# An antibody Fv against a Tetrasphaera ACT domain-containing protein

## The starting design

The starting Fv lay along a helix of its target, an ACT domain-containing protein from Tetrasphaera. All structures and binding outcomes described here were computed rather than measured.

Target: MAGASGVPGASGVSGTPGQARALVVPQAADDATVLEVRADDRLGLLHELGMTFARAGLSVRSAHIATYAGQTLDTFYLTEFGGRLLEPAKVAQVVAMVIDTCDGHPPA

Starting design: VH: QVQLQESGPGLVAPSQSLSITCTVSGFSDDFDYFNWVRQPPGKGLEWLGMIIEDGNTAYNSALKSRLSISKDNSKSQVFLKMNSLHTDDTARYYCARNYGASLHYWGQGTTLTVSS VL: DIVLTQSPASLSASVGETVTITCRASGNIYNRVAWYQQKQGKSPQLLVYSSSYLADGVPSRFSGSGSGTQYSLKINSLQPEDFGSYYCQHSYGGLRTFGGGTKLEIK

Numbering is sequential along each chain. Binder residues are marked VH or VL, and unmarked positions belong to the target.

VH Tyr33, VH Met50 and VH Ile52 covered the helix's nonpolar residues Ala92, Val95, Ala96 and Ile99. VL Arg96 formed a salt bridge with Asp100, and VH Glu53 formed another with Arg21 on a strand. VL Tyr49 and VL Tyr53 rested against His105 in the loop after the helix.

## The helix and its flanks

Introducing VH Tyr99 to Trp left predicted affinity about the same. In CDR-H3, the tyrosine had packed on Gln19. The larger indole also reached Gly18, Asp103 and His105 through Pro107, hydrogen bonding to the His105 backbone, but the extra contact brought no evident benefit.

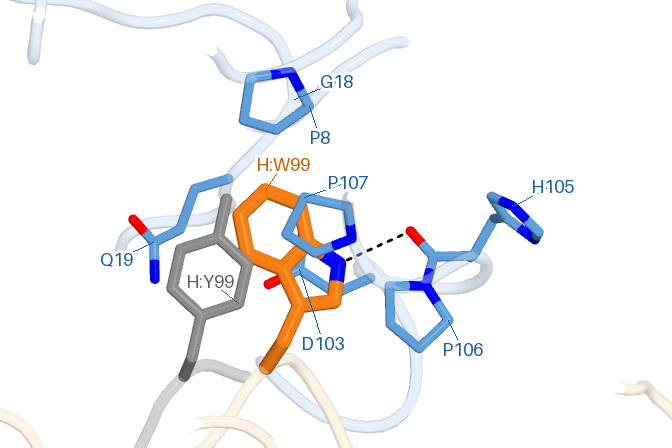
VH Tyr99 to Trp near Gln19 and His105, with the old side chain gray, the new one orange and target residues blue. In every panel, a dashed line is a polar contact in that particular model; the text follows the consensus of the predictions, so the two can differ.

With VH Phe31 to Asn, VH Asp32 to Tyr and VH Ile52 to Leu, the binder was predicted to grip more loosely than the best design so far. The asparagine hydrogen bonded to Arg21 but lacked the phenylalanine's contact with Gln19. The leucine still covered Ala92 and Val95, and VH position 32 made no steady contact either way. The pose shifted and VH Tyr33 left Val95, though no single change could be blamed.

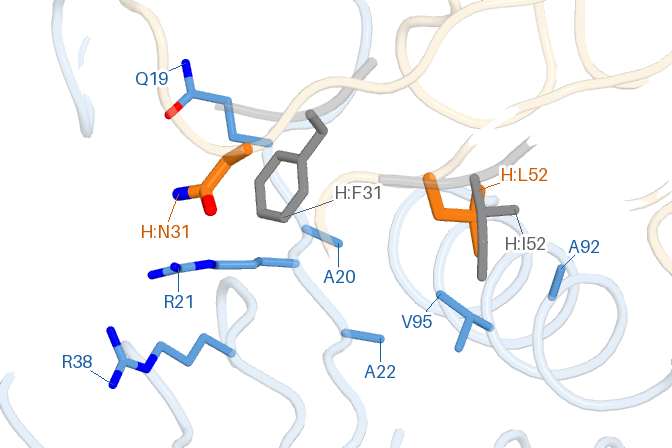
VH Phe31 to Asn and VH Ile52 to Leu, with Arg21, Ala92 and Val95.

Together, VH Tyr33 to Val, VH Ile52 to Val and VH Thr57 to Glu barely altered the modelled association. Valine at VH 52 kept both helix contacts, while valine at VH 33 lost Val95 and only grazed Ile99. VH 57 stayed peripheral. The helix face seemed to tolerate smaller nonpolar groups here.

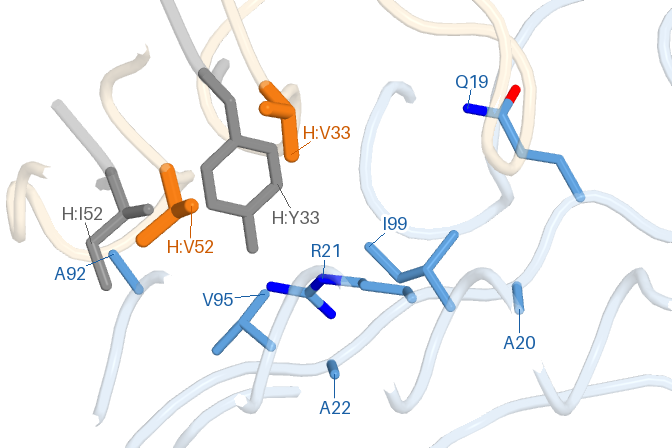
VH Tyr33 to Val and VH Ile52 to Val beside Ala92, Val95 and Ile99.

After VH Phe31 to Leu and VL Tyr30 to Gly, predicted binding stayed roughly level. The leucine kept Arg21 but not Gln19, and the glycine gave up the tyrosine's packing on Arg55. The shifted pose also broke the VH Glu53 salt bridge, suggesting that these flanking contacts were dispensable.

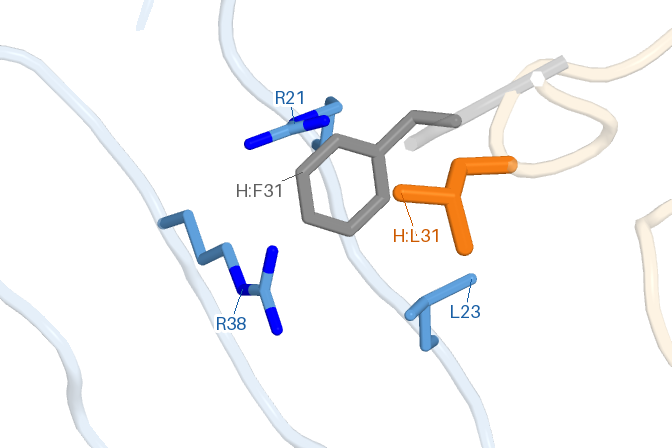
VH Phe31 to Leu near Arg21 and Leu23, with the old binder laid onto the new pose.

VH Met50 to Val yielded a binder predicted to hold less firmly. The long, flexible methionine in CDR-H2 had reached Ala92 and Ala96, whereas valine made no steady contact. The pose moved and lost contacts with Gln19, Arg21 and Gln93. Alanines protrude little, so covering them from here probably takes a long side chain.

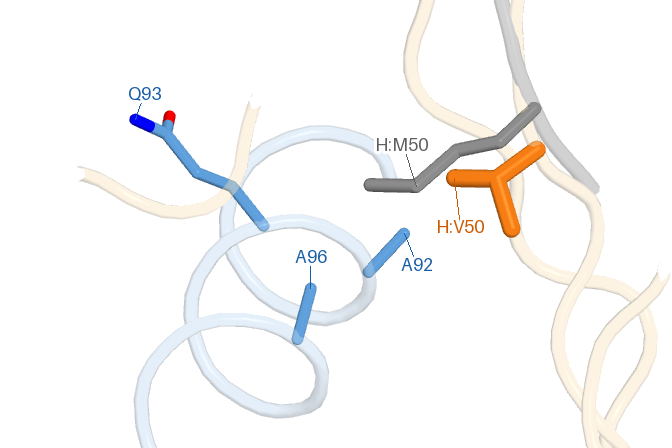
VH Met50 to Val opposite Ala92, Gln93 and Ala96.

For VL Tyr49 to Arg with VL Gly94 to Asp, the prediction was greatly impaired binding. The framework tyrosine had rested on His105, but in the shifted pose the arginine met Pro17 instead. The aspartate packed on Gln93, which the glycine had only brushed, while VL Leu95 lost that contact. Either removing the ring or crowding CDR-L3 against the helix could have been responsible.

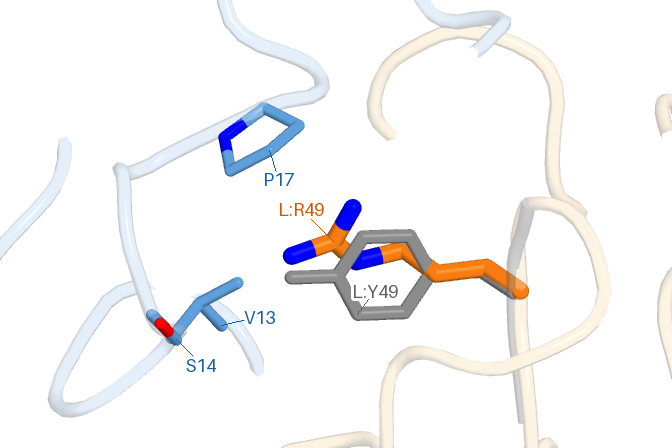
VL Tyr49 to Arg near Ser14 and Pro17, with the old binder laid onto the new pose.

Introducing VH Glu53 to Asp kept predicted affinity about where it was. The shorter acid packed on Leu23 instead of pairing with Arg21. As the pose adjusted, VH Asp29 took over the salt bridge, which may have compensated.

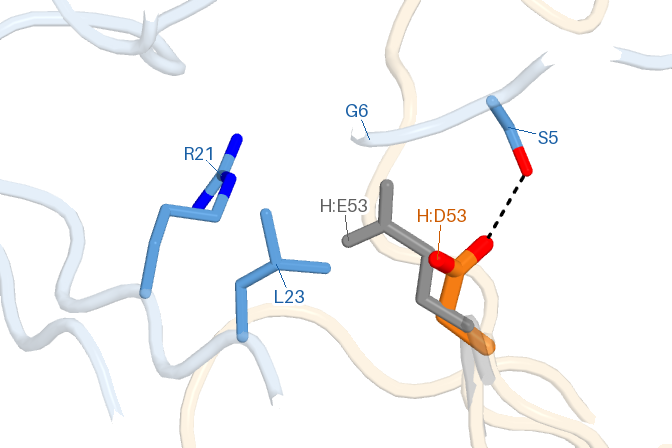
VH Glu53 to Asp beside Arg21 and Leu23.

## The CDR3 loops and the target's tail

Once VH Tyr99 to Glu and VH Gly100 to Arg were made, the binder was expected to grip more tightly, and this became the best design so far. The glutamate gave up packing on Gln19. The arginine reached Pro107, where the glycine had only skimmed Gln19, Ile99 and Asp103. In the new pose, VH Tyr33 moved from Val95 to Ala96, and VL Tyr53 from His105 to Pro106. This reseating may have helped, but neither change was tested alone.

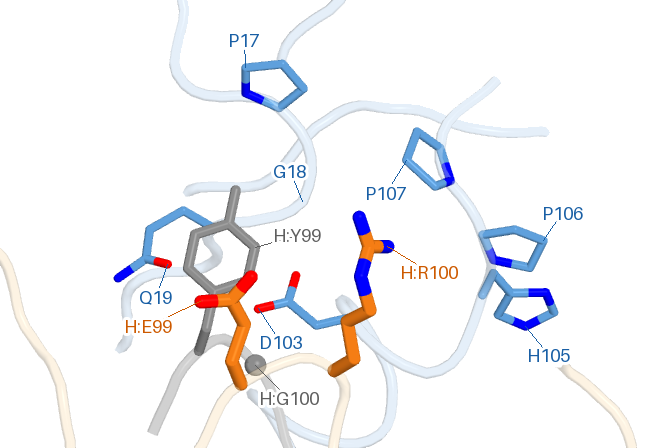
VH Tyr99 to Glu and VH Gly100 to Arg, with Gln19, Asp103 and Pro107.

Relative to that design, VL Tyr30 to Pro, VL Tyr92 to Asn and VL Gly93 to Ala greatly weakened the predicted association. Both tyrosines had packed on Arg55, and neither replacement did more than graze it. The alanine preserved the backbone hydrogen bond to Gln93, but VH lost packing on Pro88, Val91 and Ala92. Aromatic rings suit arginine's flat, charged group, so losing both may have been costly, as may stiffening CDR-L1 with proline.

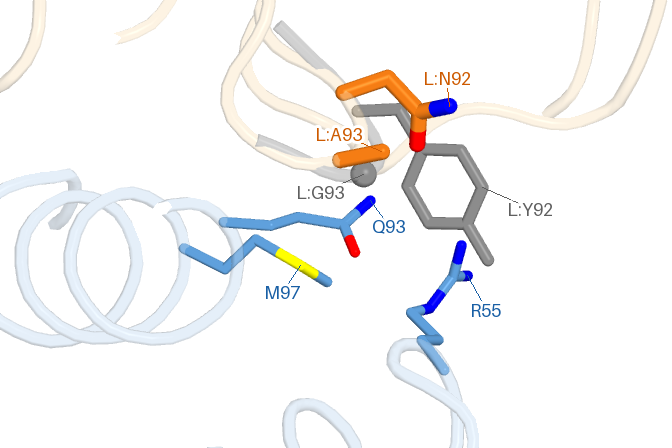
VL Tyr92 to Asn and VL Gly93 to Ala near Arg55 and Gln93.

With VH Asn56 to Ile, VL Tyr49 to Arg and VL Arg96 to Ile, computed binding fell sharply. Isoleucine at VH 56 kept Pro88 and Val91, and arginine at VL 49 packed on Pro106, which the tyrosine had only brushed. Isoleucine at VL 96 lost the Asp100 salt bridge, although VL Arg32 formed one as the pose shifted. Losing the original pair was a plausible cause, but arginine at VL 49 had now appeared in two large declines.

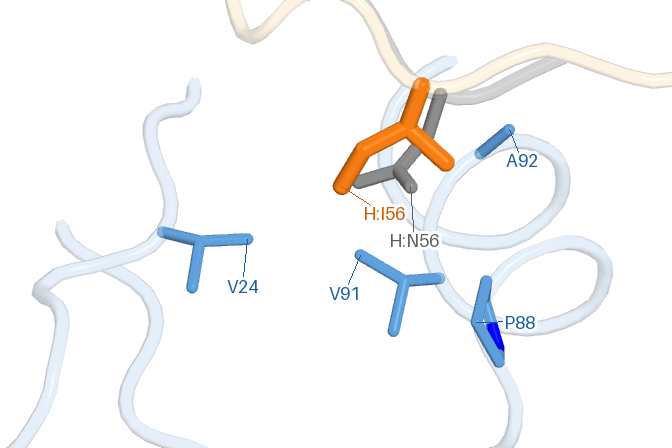
VH Asn56 to Ile beside Pro88 and Val91.

VL Tyr53 to Ser with VL Leu95 to Met yielded a binder with a looser predicted hold. The small serine scarcely reached Pro106, where the ring had packed, while the methionine retained Gln93. VL Gly93 lost its hydrogen bond to Gln93, and VH Asn56 left Val91. Reduced cover of the proline may have contributed.

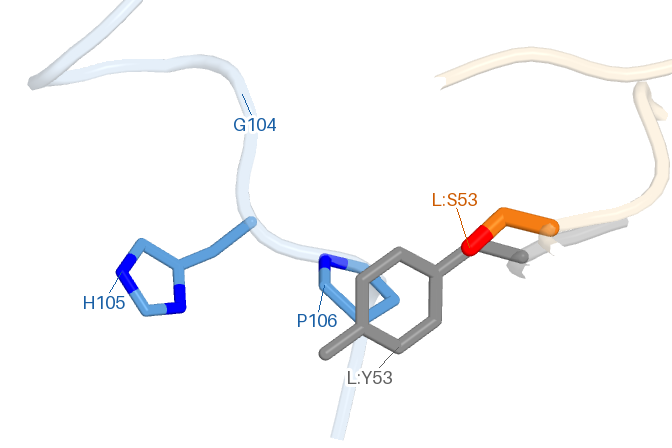
VL Tyr53 to Ser near His105 and Pro106.

For VL Tyr53 to Phe, the prediction was essentially unaltered binding. Phenylalanine packed on Pro106 as tyrosine had, suggesting that this CDR-L2 contact did not need the hydroxyl.

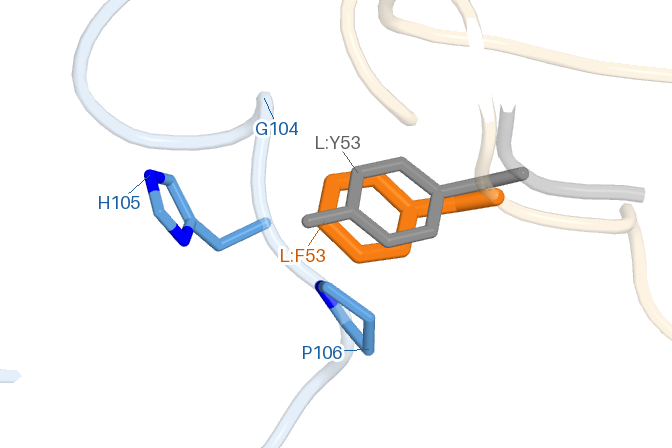
VL Tyr53 to Phe near His105 and Pro106.

## The helix face and neighboring backbone

Introducing VH Tyr33 to Leu raised predicted affinity, and the change was carried forward. The CDR-H1 tyrosine had packed on Ala96 and Ile99 and hydrogen bonded to Asp100. Leucine kept only Ala96, while VL Tyr49 gained His105. The contacts did not explain the gain, though leucine may fit this nonpolar face better than a bulky ring.

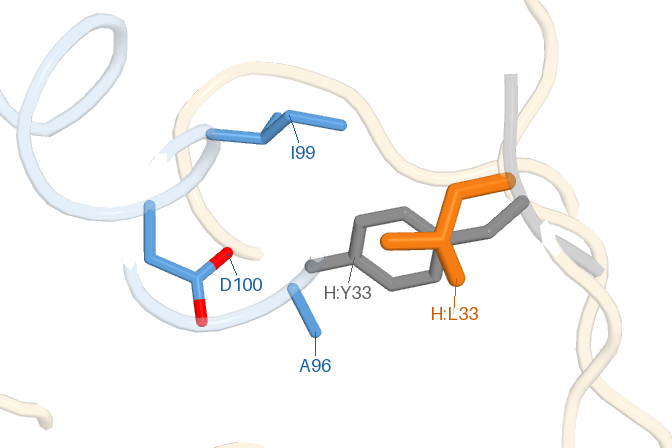
VH Tyr33 to Leu with Ala96, Ile99 and Asp100.

Once VH Asp54 to Gln, VH Ala58 to Leu and VL Ser50 to Asn were added, the modelled grip tightened, and all three were kept. The longer glutamine turned glancing contacts into packing on Leu23 and Val24, and hydrogen bonded to the Val24 backbone. The leucine packed on Gln93, which alanine had only brushed. The asparagine kept the serine's hydrogen bond to the Gly104 backbone and added packing there. The pose shifted, giving up the Arg21 salt bridge but gaining hydrogen bonds to Pro88 and Asp100. Longer reach plausibly helped, though no change was isolated.

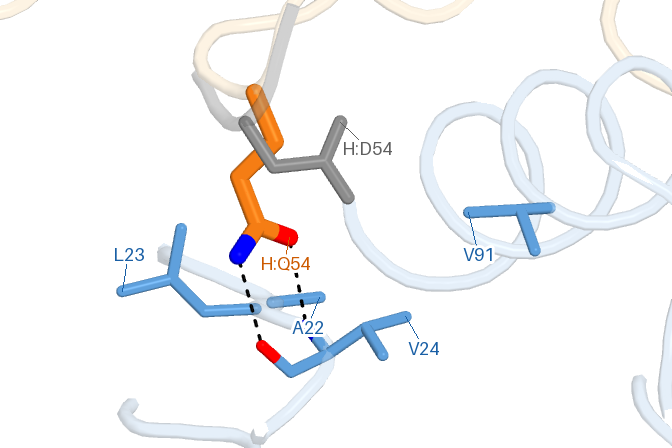
VH Asp54 to Gln beside Leu23, Val24 and Val91.

Relative to the best design so far, VH Glu99 to Arg, VL Tyr30 to Ser and VL Tyr49 to Trp left the predicted association about the same. Neither charge at VH 99 made steady contact, and the serine lost Arg55. The tryptophan extended the tyrosine's Pro106 contact to Gly104 and His105, while VH Asn98 lost its hydrogen bond to Asp100. Gains and losses may have canceled.

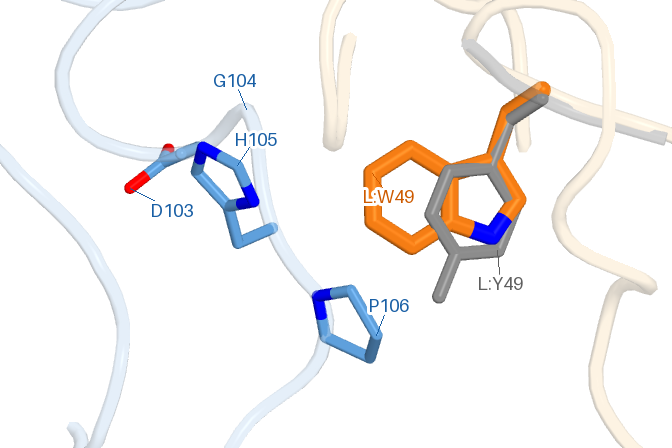
VL Tyr49 to Trp beside Gly104, His105 and Pro106.

## What the target favors

The best design overall carried VH Leu33, VH Gln54, VH Leu58, VH Glu99, VH Arg100 and VL Asn50. It was predicted to bind far better than the start, with a confidently modelled interface.

Final design: VH: QVQLQESGPGLVAPSQSLSITCTVSGFSDDFDLFNWVRQPPGKGLEWLGMIIEQGNTLYNSALKSRLSISKDNSKSQVFLKMNSLHTDDTARYYCARNERASLHYWGQGTTLTVSS VL: DIVLTQSPASLSASVGETVTITCRASGNIYNRVAWYQQKQGKSPQLLVYNSSYLADGVPSRFSGSGSGTQYSLKINSLQPEDFGSYYCQHSYGGLRTFGGGTKLEIK

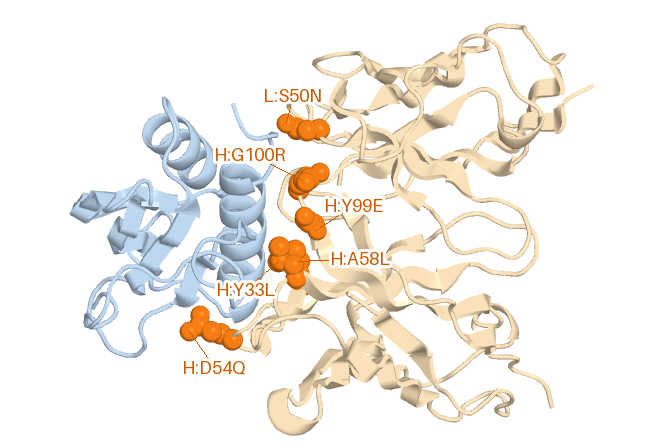
The final complex, with the target pale blue, the binder pale orange and side chains that differ from the start as orange spheres.

The predictions favored aliphatic cover of Ala92, Val95, Ala96 and Ile99, supplied by VH Leu33, VH Met50 and VH Ile52. The clearest single-change evidence was for leucine over tyrosine at VH 33 and against shortening VH 50 to valine.

Around that patch, combined changes pointed to keeping VL Arg96 opposite Asp100, rings at VL 49 and VL 53 over Pro106, and at least the VL Tyr92 ring beside Arg55. The favored design also placed amides at VH 54, VH 56 and VL 50 against exposed target backbone, and leucine at VH 58 against Gln93.

Arginine at VL 49 and replacement of VL Gly93 or VL Gly94 appeared only in much poorer predictions, so they are best avoided, although none was tested alone. The Arg21 salt bridge and extra bulk at VH 99 appeared unnecessary.